# Substitutions in a minibinder against an IS200/IS605 family transposase

The target is a bacterial IS200/IS605 family transposase.

Target sequence: MDEQYIHEEHAVHHMLYHIIFCPKRRRKVLVGKVADRFEQIAREVAREHEWQIVELAVQPDHVHLFIQANPYTLPTDIPRLIKGRSSRFLREEFPFLAKMPSLWTRSTFYSTAGFVSQHTIQKYIERQSRS

Starting binder sequence: SEEEIEELIDLIVKVIDEDDDDDGENEEEKLKIIALAMRKLGKFTGFPSENVSFFYSDGTKVLSIKAPNQ

Modelled complex:
């Protein structure tokens, strides 16, 4: 009996997403300590789920998130968990945000390239590090 | 250019904000607008964009289109 176990997995494939969302009514609330705290929360959620944040740009009225996750991650989970935790903590920590009906709009848009190899991700990262 | 990037981002965020107010009216047209904008933005960032999807925060109402990249 000639049974050979061959491990043909040579690279880890990830799904790379570009996710964009904004505060309710596009309010410019993501500034100063709010922006800093949002970034801390987003990075904590990503760490807990082993997602890799490639780039996070927090602007006063919207967020750009470039993030990679294993192919079994539900894409909607990424923004849902980040928006949900940040809404809860930010509205508790900054009372003026609690006066909003919600921190974020209900809708989120994202794009993906499908499976992205480590090589492709590395090239993208190198382009972002140049100014 | 930076101005083109800012215009594409503003268009995307404007559609997100408008969708929040109109309870999902014209979802396919909005998705087409976003998909085109994200593809153009991807040409500046180098991020490949093959699919664009829309969903609500609770994960309901998921629509997707393949971004034309010809």
């Amino acid at each position: 009996m000639d049974e050979q176990y061959i491990h043909e997995e040579h690279a880890v494939h990830h799904m790379l997403y570009h996710i964009i969302f904004c505060p309710k009514r596009r309010r410019k609330v993501l500034v100063g300590k709010v922006a800093d705290r949002f970034e801390q929360i987003a990075r904590e959620v990503a760490r807990e789920h082993e997602w890799q944040i490639v780039e996070l740009a927090v602007q006063p009225d919207h967020v750009h998130l470039f993030i990679q996750a294993n192919p079994y991650t539900l894409p909607t989970d990424i923004p849902r968990l980040i928006k949900g935790r940040s809404s809860r903590f930010l509205r508790e920590e900054f009372p003026f945000l609690a006066k909003m009906p919600s921190l974020w709009t209900r809708s989120t848009f994202y794009s993906t390239a499908g499976f992205v190899s480590q090589h492709t991700i590395q090239k993208y990262i190198e382009r972002q590090s140049r100014s | 250019s930076e101005e083109e990037i800012e215009e594409l981002i503003d268009l995307i965020v404007k559609v997100i904000d408008e969708d929040d107010d109109d309870d999902g009216e014209n979802e396919e047209e909005k998705l087409k607008i976003i998909a085109l904008a994200m593809r153009k933005l991807g040409k500046f960032t180098g991020f490949p964009s093959e699919n664009v999807s829309f969903f609500y925060s609770d994960g309901t109402k998921v629509l997707s289109i393949k971004a034309p990249n010809q």

All structures and binding outcomes here come from prediction, and none from measurement.

## V13N/Y56E

With V13N/Y56E, the binder's predicted hold on the target loosens, and the starting design is kept. Binder Val13, in the first helix, rests against target Cys22, Arg26 and His62, while binder Tyr56, on the strand, hydrogen-bonds to target Arg106. The variant cannot be placed reliably, but either polar replacement could give up useful packing.

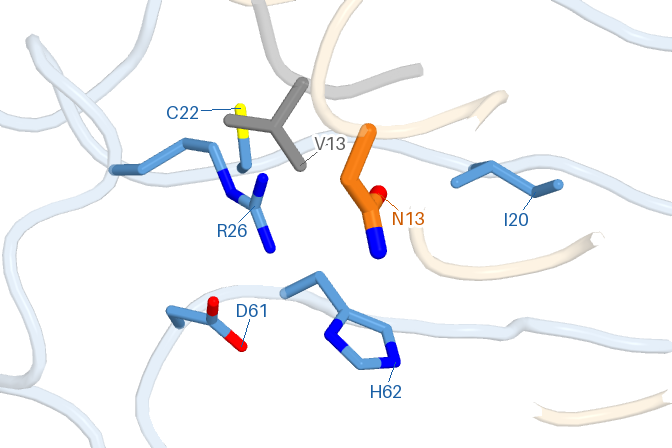
V13N is shown with the old side chain in gray, the new one in orange, and target Ile20, Cys22, Arg26, Asp61 and His62 in blue. In every panel, a dashed line is a polar contact in that particular model; the text goes by what most predictions agree on, which may be fewer bonds.

## I16D/F44L

The computed outcome of I16D/F44L is essentially no change in engagement, and the pair is not retained. Binder Ile16 lies against target Ile20, Cys22, Thr105 and Phe109. Its replacement loses most of this packing but forms a salt bridge with target Lys24, which may compensate. Binder position 44 makes no persistent contact in either form.

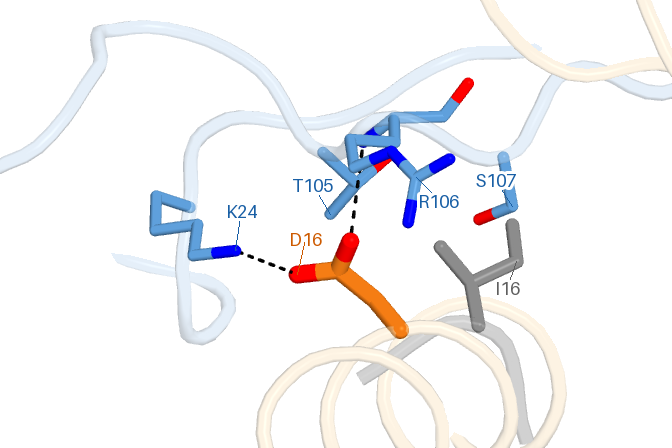
I16D is shown near target Lys24, Thr105, Arg106 and Ser107, with the old binder superposed on the new pose.

## D21E/N51G

Carrying D21E/N51G, the binder is expected to bind about as before, so the starting design stands. The salt bridge from binder position 21 to target Arg25 fades to a glancing contact. Binder Gly51 preserves the main-chain hydrogen bonding to target Thr112, an interaction that needs no side chain.

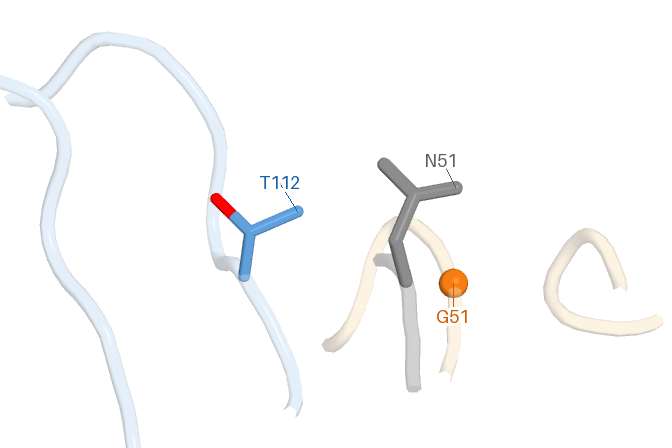
N51G is shown beside target Thr112.

## D21F/D23I

With D21F/D23I, the modelled hold weakens, and the variant is set aside. Binder Asp21 and Asp23 form salt bridges with target Arg25 and Arg106, respectively. Hydrophobic side chains can supply neither bridge, a plausible cause of the loss, although the variant's own pose is uncertain.

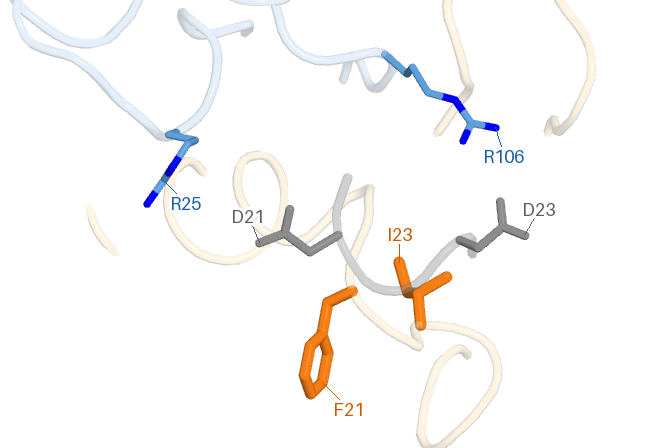
D21F and D23I are shown with target Arg25 and Arg106.

## I12Y/N51L/F55R

The predicted outcome of I12Y/N51L/F55R is a large loss of engagement. In the starting design, which is kept, binder Ile12 touches target Ile20, binder Asn51 pairs with the target backbone, and binder Phe55 covers target Thr76, Pro79, Thr108 and Tyr110. No dependable pose emerges for the variant. Tyrosine may crowd the helix contact, and arginine may be repelled by target Lys83 and Arg106.

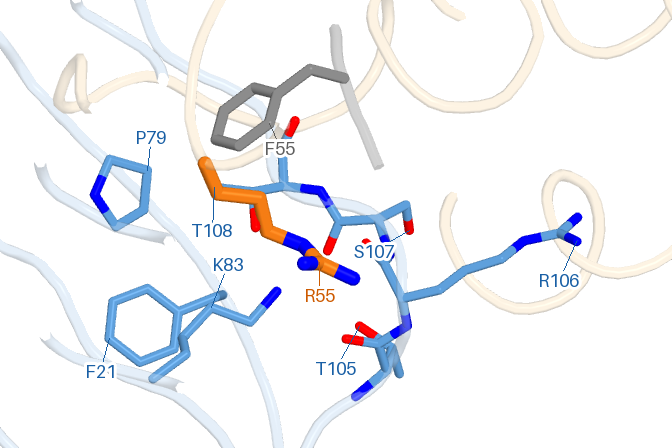
F55R is superposed on the earlier pose, near target Pro79, Lys83, Arg106 and Thr108.

## I12E/D21E/E50I

Once I12E/D21E/E50I is introduced, the binder is predicted to bind far more loosely, and the variant is dropped. Its placement is unresolved, but a charge at binder position 12 would be poorly suited to hydrophobic target Ile20. Binder Glu50, which contacts target Thr112 and Ala113, also changes and may contribute. D21E is a less likely cause, having already appeared in a neutral variant.

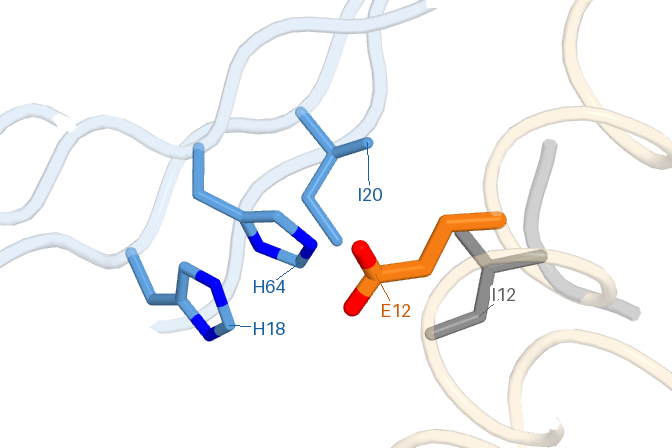
I12E is superposed on the earlier pose, near target His18, Ile20 and His64.

## D23V/M38N

With D23V/M38N, the computed hold is about the same, and the starting design remains the best so far. Binder Val23 gives up the salt bridge to target Arg106. Binder Met38 lies against target Ile20, Phe109, Tyr110 and Ser111, whereas asparagine keeps the Phe109 contact and hydrogen-bonds to Ser111. Either the original side chains are dispensable or new contacts offset their removal.

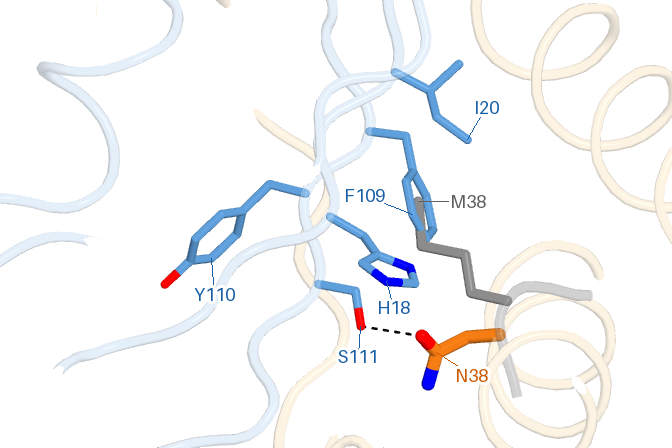
M38N is shown with target His18, Ile20, Phe109, Tyr110 and Ser111.

## I16L/N51E/S57D

The predicted outcome of I16L/N51E/S57D is improved engagement, and this variant becomes the best design so far. Binder Leu16 still meets target Ile20 and Phe109, but exchanges packing against Cys22 and Thr105 for Phe21, Ser107 and Thr108. Binder Asp57 turns a hydrogen bond with target Lys83 into a salt bridge and adds a hydrogen bond to target Thr108. Binder Glu51 keeps the backbone pairing. Better hydrophobic fit and charge matching are both plausible causes, and neither is isolated.

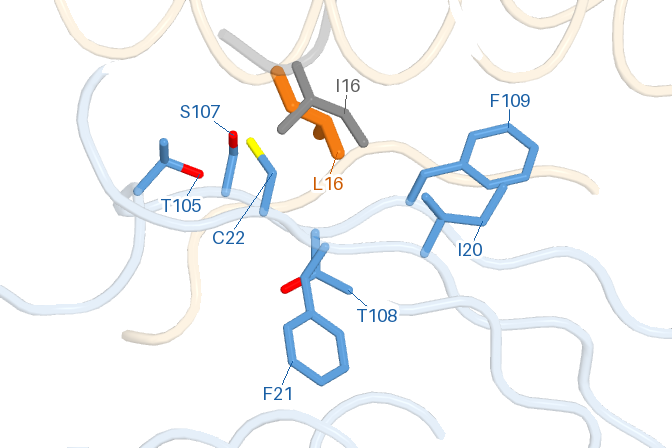
I16L is shown among target Ile20, Phe21, Cys22, Thr105, Ser107, Thr108 and Phe109.

## I12L/L16V

Carrying I12L/L16V, the binder is expected to bind much more loosely than the best design so far, which is kept. Binder Ile12 and Leu16 both contact target Ile20 and Phe109, and the variant has no reliable pose. Because both replacements are hydrophobic, the loss suggests that this patch is sensitive to side-chain length and branching.

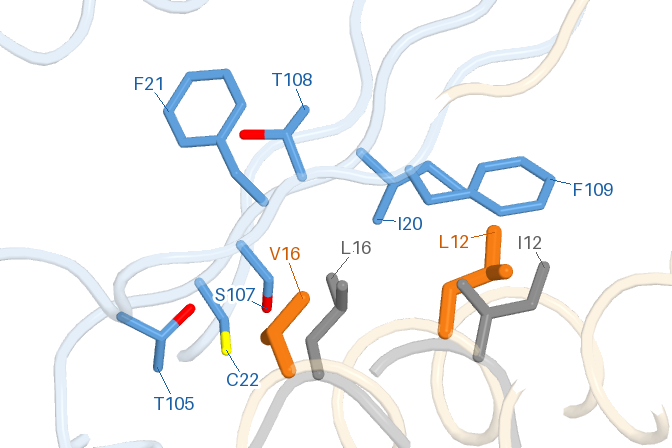
L16V and I12L are superposed on the earlier pose, near target Ile20, Phe21, Cys22 and Phe109.

## T45S/E51L

With T45S/E51L, the modelled hold loosens sharply, and neither substitution is kept. Binder position 45 shifts from grazing target Tyr124 to touching Phe115, while binder Leu51 maintains the pairing with target Thr112. Elsewhere, binder Phe47 leaves target Leu16 and Phe66, and the first helix picks up contacts with target Val116 and Tyr124. This wider rearrangement may matter more than the local changes.

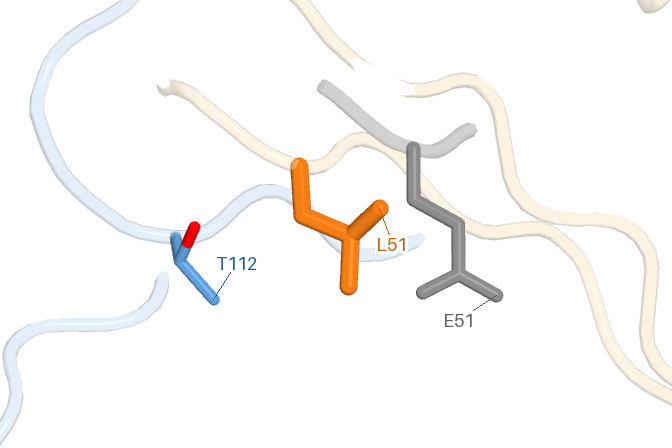
E51L is shown beside target Thr112, with the old binder superposed on the new pose.

## F47M/V52Y/Y56L

The computed outcome of F47M/V52Y/Y56L is a large loss, and the variant is discarded. Binder Phe47 sits among target Leu16, Phe66, Ala113 and Tyr124, of which methionine reaches only Ala113. Binder Tyr52 loses contact with target Ser111, and binder Leu56 lacks the hydrogen bond to target Arg106. The interface thins at each site, so the cost may be shared.

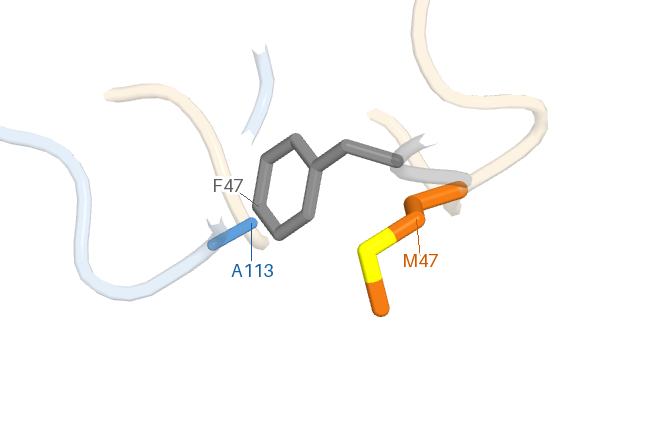
F47M is shown beside target Ala113, with the old binder superposed on the new pose.

## I12Y/G46E

Once I12Y/G46E is introduced, predicted binding is far looser, and the pair is rejected. The variant cannot be positioned with confidence. Tyrosine may be too bulky where binder Ile12 meets target Ile20 and Phe109. Binder Gly46 has no lasting target contact, but replacing a glycine could strain its loop.

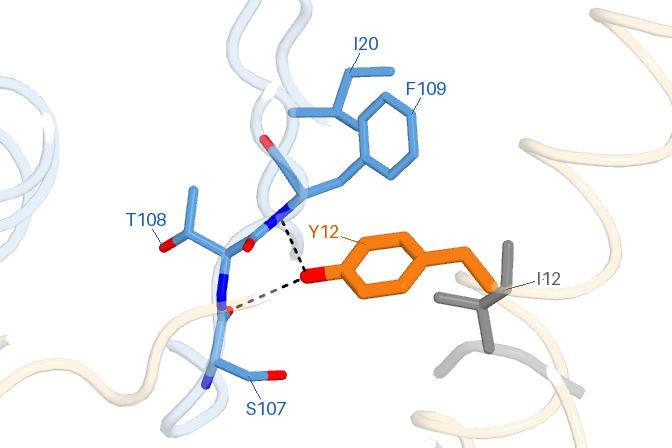
I12Y is shown with target Ile20, Ser107, Thr108 and Phe109.

## L16I/F47E/Y56D

With L16I/F47E/Y56D, the predicted hold weakens greatly, leaving the best design so far unchanged. Binder Ile16 touches target Cys22 but loses Phe21 and Thr108. Binder Glu47 makes no stable contact, consistent with a charge avoiding the hydrophobic site that phenylalanine fills. Binder Asp56 forms a salt bridge with target Arg106 in place of tyrosine's packing and hydrogen bond, without rescuing the variant.

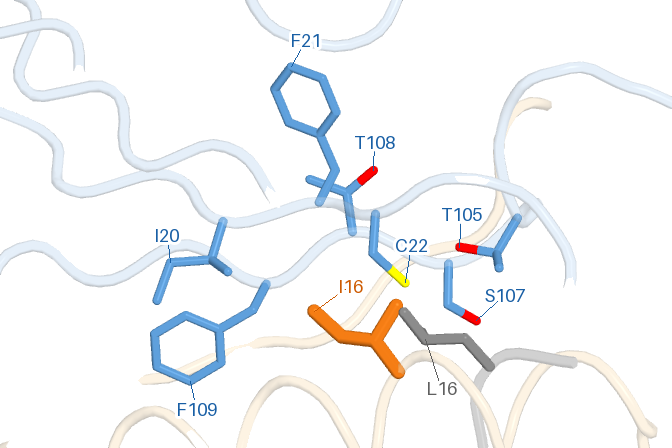
L16I is shown among target Ile20, Phe21, Cys22, Ser107, Thr108 and Phe109.

## D21E/F55A

The modelled outcome of D21E/F55A is a large improvement, making this variant the best design so far. Binder Asp21 has no steady partner in the preceding best design, whereas the longer Glu21 packs against target Arg25 and forms a salt bridge with it. Binder Ala55 sheds the ring's contacts, including those with target Thr76, Pro79 and Tyr110, but keeps the backbone pairing with Thr108. The ring thus appears dispensable. D21E gives no gain alongside N51G in the starting design, so the benefit may depend on F55A or on the substitutions adopted since.

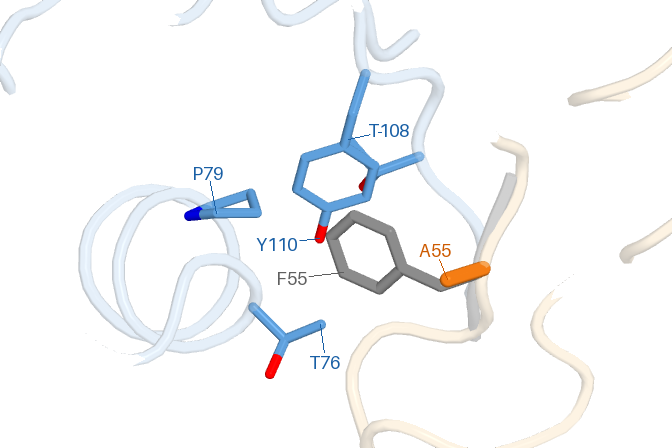
F55A is shown with target Thr76, Pro79, Thr108 and Tyr110.

## E6K/G42L/F47E

Carrying E6K/G42L/F47E, the binder is expected to bind far more weakly, and the variant is not carried forward. In the best design so far, binder Phe47 nestles against target Leu16, Val116, Thr120 and Tyr124, while binder Glu6 and Gly42 make no sustained contact. The variant's pose is uncertain. A charge at the aromatic site is a likely cause, though leucine could also disturb the binder's second helix.

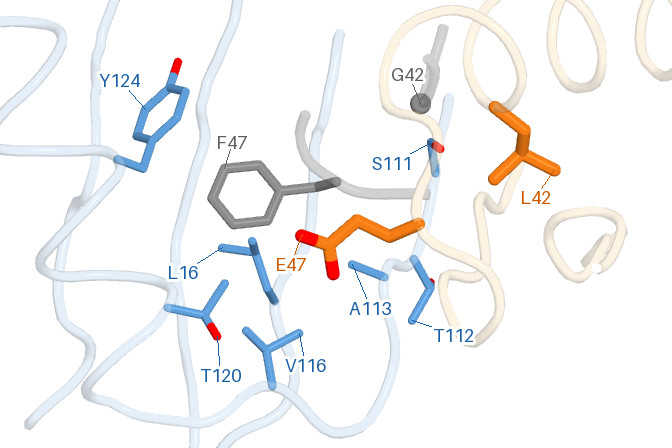
F47E and G42L are superposed on the earlier pose, near target Leu16, Val116, Thr120 and Tyr124.

## T45L/F47E

With T45L/F47E, the computed hold loosens severely, and the pair is dropped. Binder Thr45 touches target Phe66, close to the site occupied by binder Phe47. No trustworthy pose is obtained for the variant. The result again fits a penalty for replacing the ring with a carboxylate, although the larger side chain at binder position 45 may add to it.

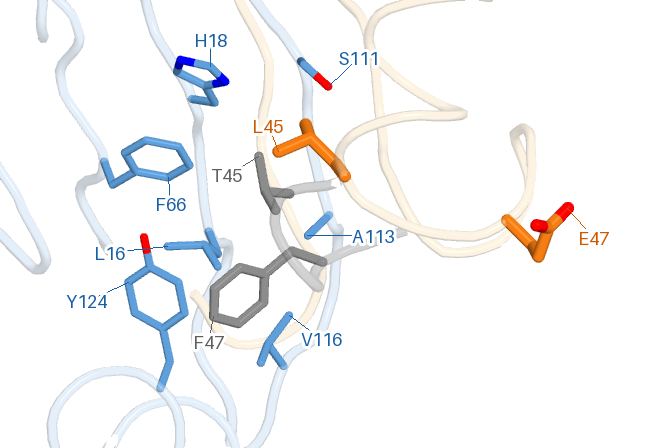
F47E and T45L are superposed on the earlier pose, near target Leu16, His18, Phe66, Val116 and Tyr124.

## F47E/Y56D/K61V

The predicted outcome of F47E/Y56D/K61V is a large loss of engagement, and the best design so far stands. Binder Glu47 disengages from the target. Binder Asp56 hydrogen-bonds to target Ser107 but loses Arg106, and binder position 61 has no steady contact before or after. Binder Ala37, Leu41 and Thr45 also lose contacts, suggesting that the disturbance extends along the second helix.

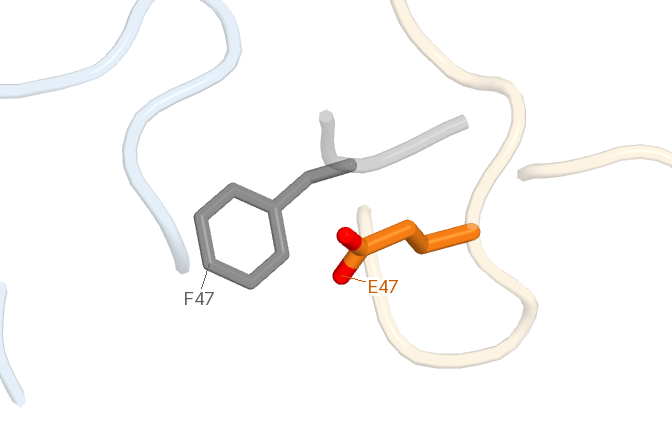
F47E is shown with the old binder superposed on the new pose and no target residue near enough to draw.

## I34G/S49V

Once I34G/S49V is introduced, modelled binding is much looser, and the variant is set aside. Its placement is unreliable, but valine cannot reproduce a hydroxyl's hydrogen bonding where binder Ser49 meets target Ser111. Binder Ile34 has no persistent target contact in the best design so far, so any cost of glycine there may come from destabilizing the second helix.

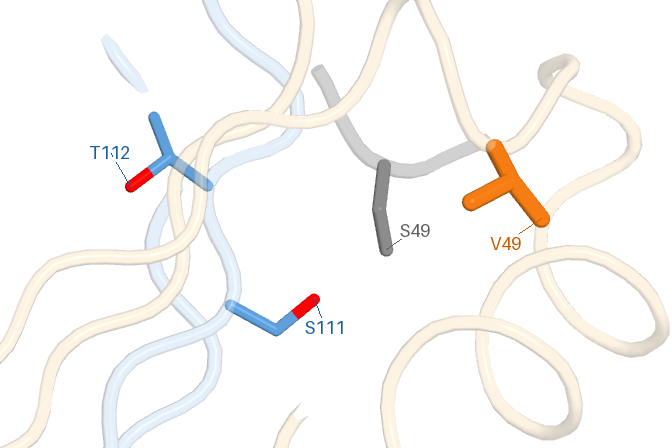
S49V is superposed on the earlier pose, near target Ser111 and Thr112.

## K14S/S49V/E50D

With K14S/S49V/E50D, the predicted hold is far weaker, and none of the substitutions is kept. Binder Ser14 hydrogen-bonds to target Arg26, which lysine only brushes. However, binder Val49 loses the hydrogen bond to target Ser111, and binder Asp50 keeps its backbone pairing but no longer lies against target Ala113 and Gly114. Both variants containing S49V fare poorly, which suggests a role for the serine without isolating it.

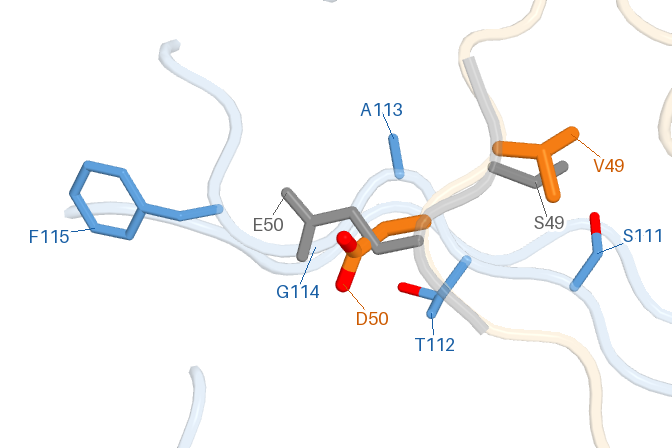
E50D and S49V are shown with target Ser111, Thr112, Ala113, Gly114 and Phe115.

## I16L/D21E/N51E/F55A/S57D

The best design overall combines I16L/N51E/S57D with D21E/F55A. Its interface is modelled with confidence, and it is predicted to bind far better than the starting design.

Final binder sequence: SEEEIEELIDLIVKVLDEDDEDDGENEEEKLKIIALAMRKLGKFTGFPSEEVSFAYDDGTKVLSIKAPNQ

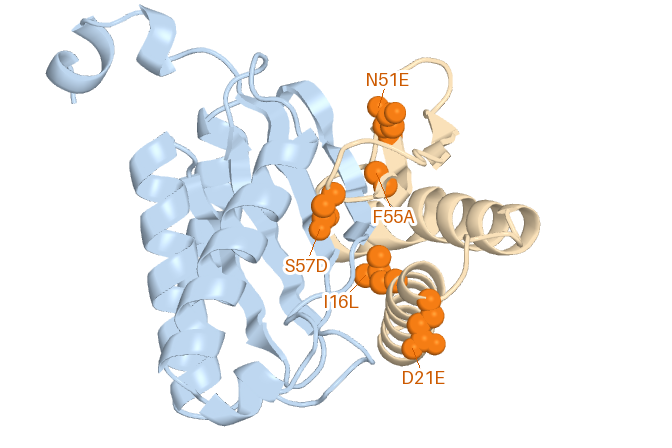
The final complex is shown with the target in pale blue, the binder in pale orange, and side chains that differ from the start as orange spheres.

## What the predictions favor

The predictions favor a helix with a closely fitted hydrophobic face: binder Ile12 and Leu16 against target Ile20 and Phe109, with binder Val13 beside target Cys22 and His62. Around this patch, acidic binder residues meet basic target residues, pairing Asp10 with Arg26, Asp20 with Lys24, Glu21 with Arg25 and Asp57 with Lys83.

They also favor a binder strand paired with the target backbone at Thr108, Tyr110 and Thr112. Alanine suffices at binder position 55, while binder Tyr56 supplies packing and a hydrogen bond at target Arg106. In the loop before the strand, the preferred residues are an aromatic Phe47, set against target Leu16, Val116, Thr120 and Tyr124, and a small polar Ser49, bonded to target Ser111.

Changes to avoid are those that repeatedly accompany predicted losses: replacing binder Ile12, Thr45, Phe47 or Tyr56, especially with glutamate at position 47, and placing valine at 49 or leucine at 51. Every variant carries several substitutions, so these preferences for individual positions remain inferences.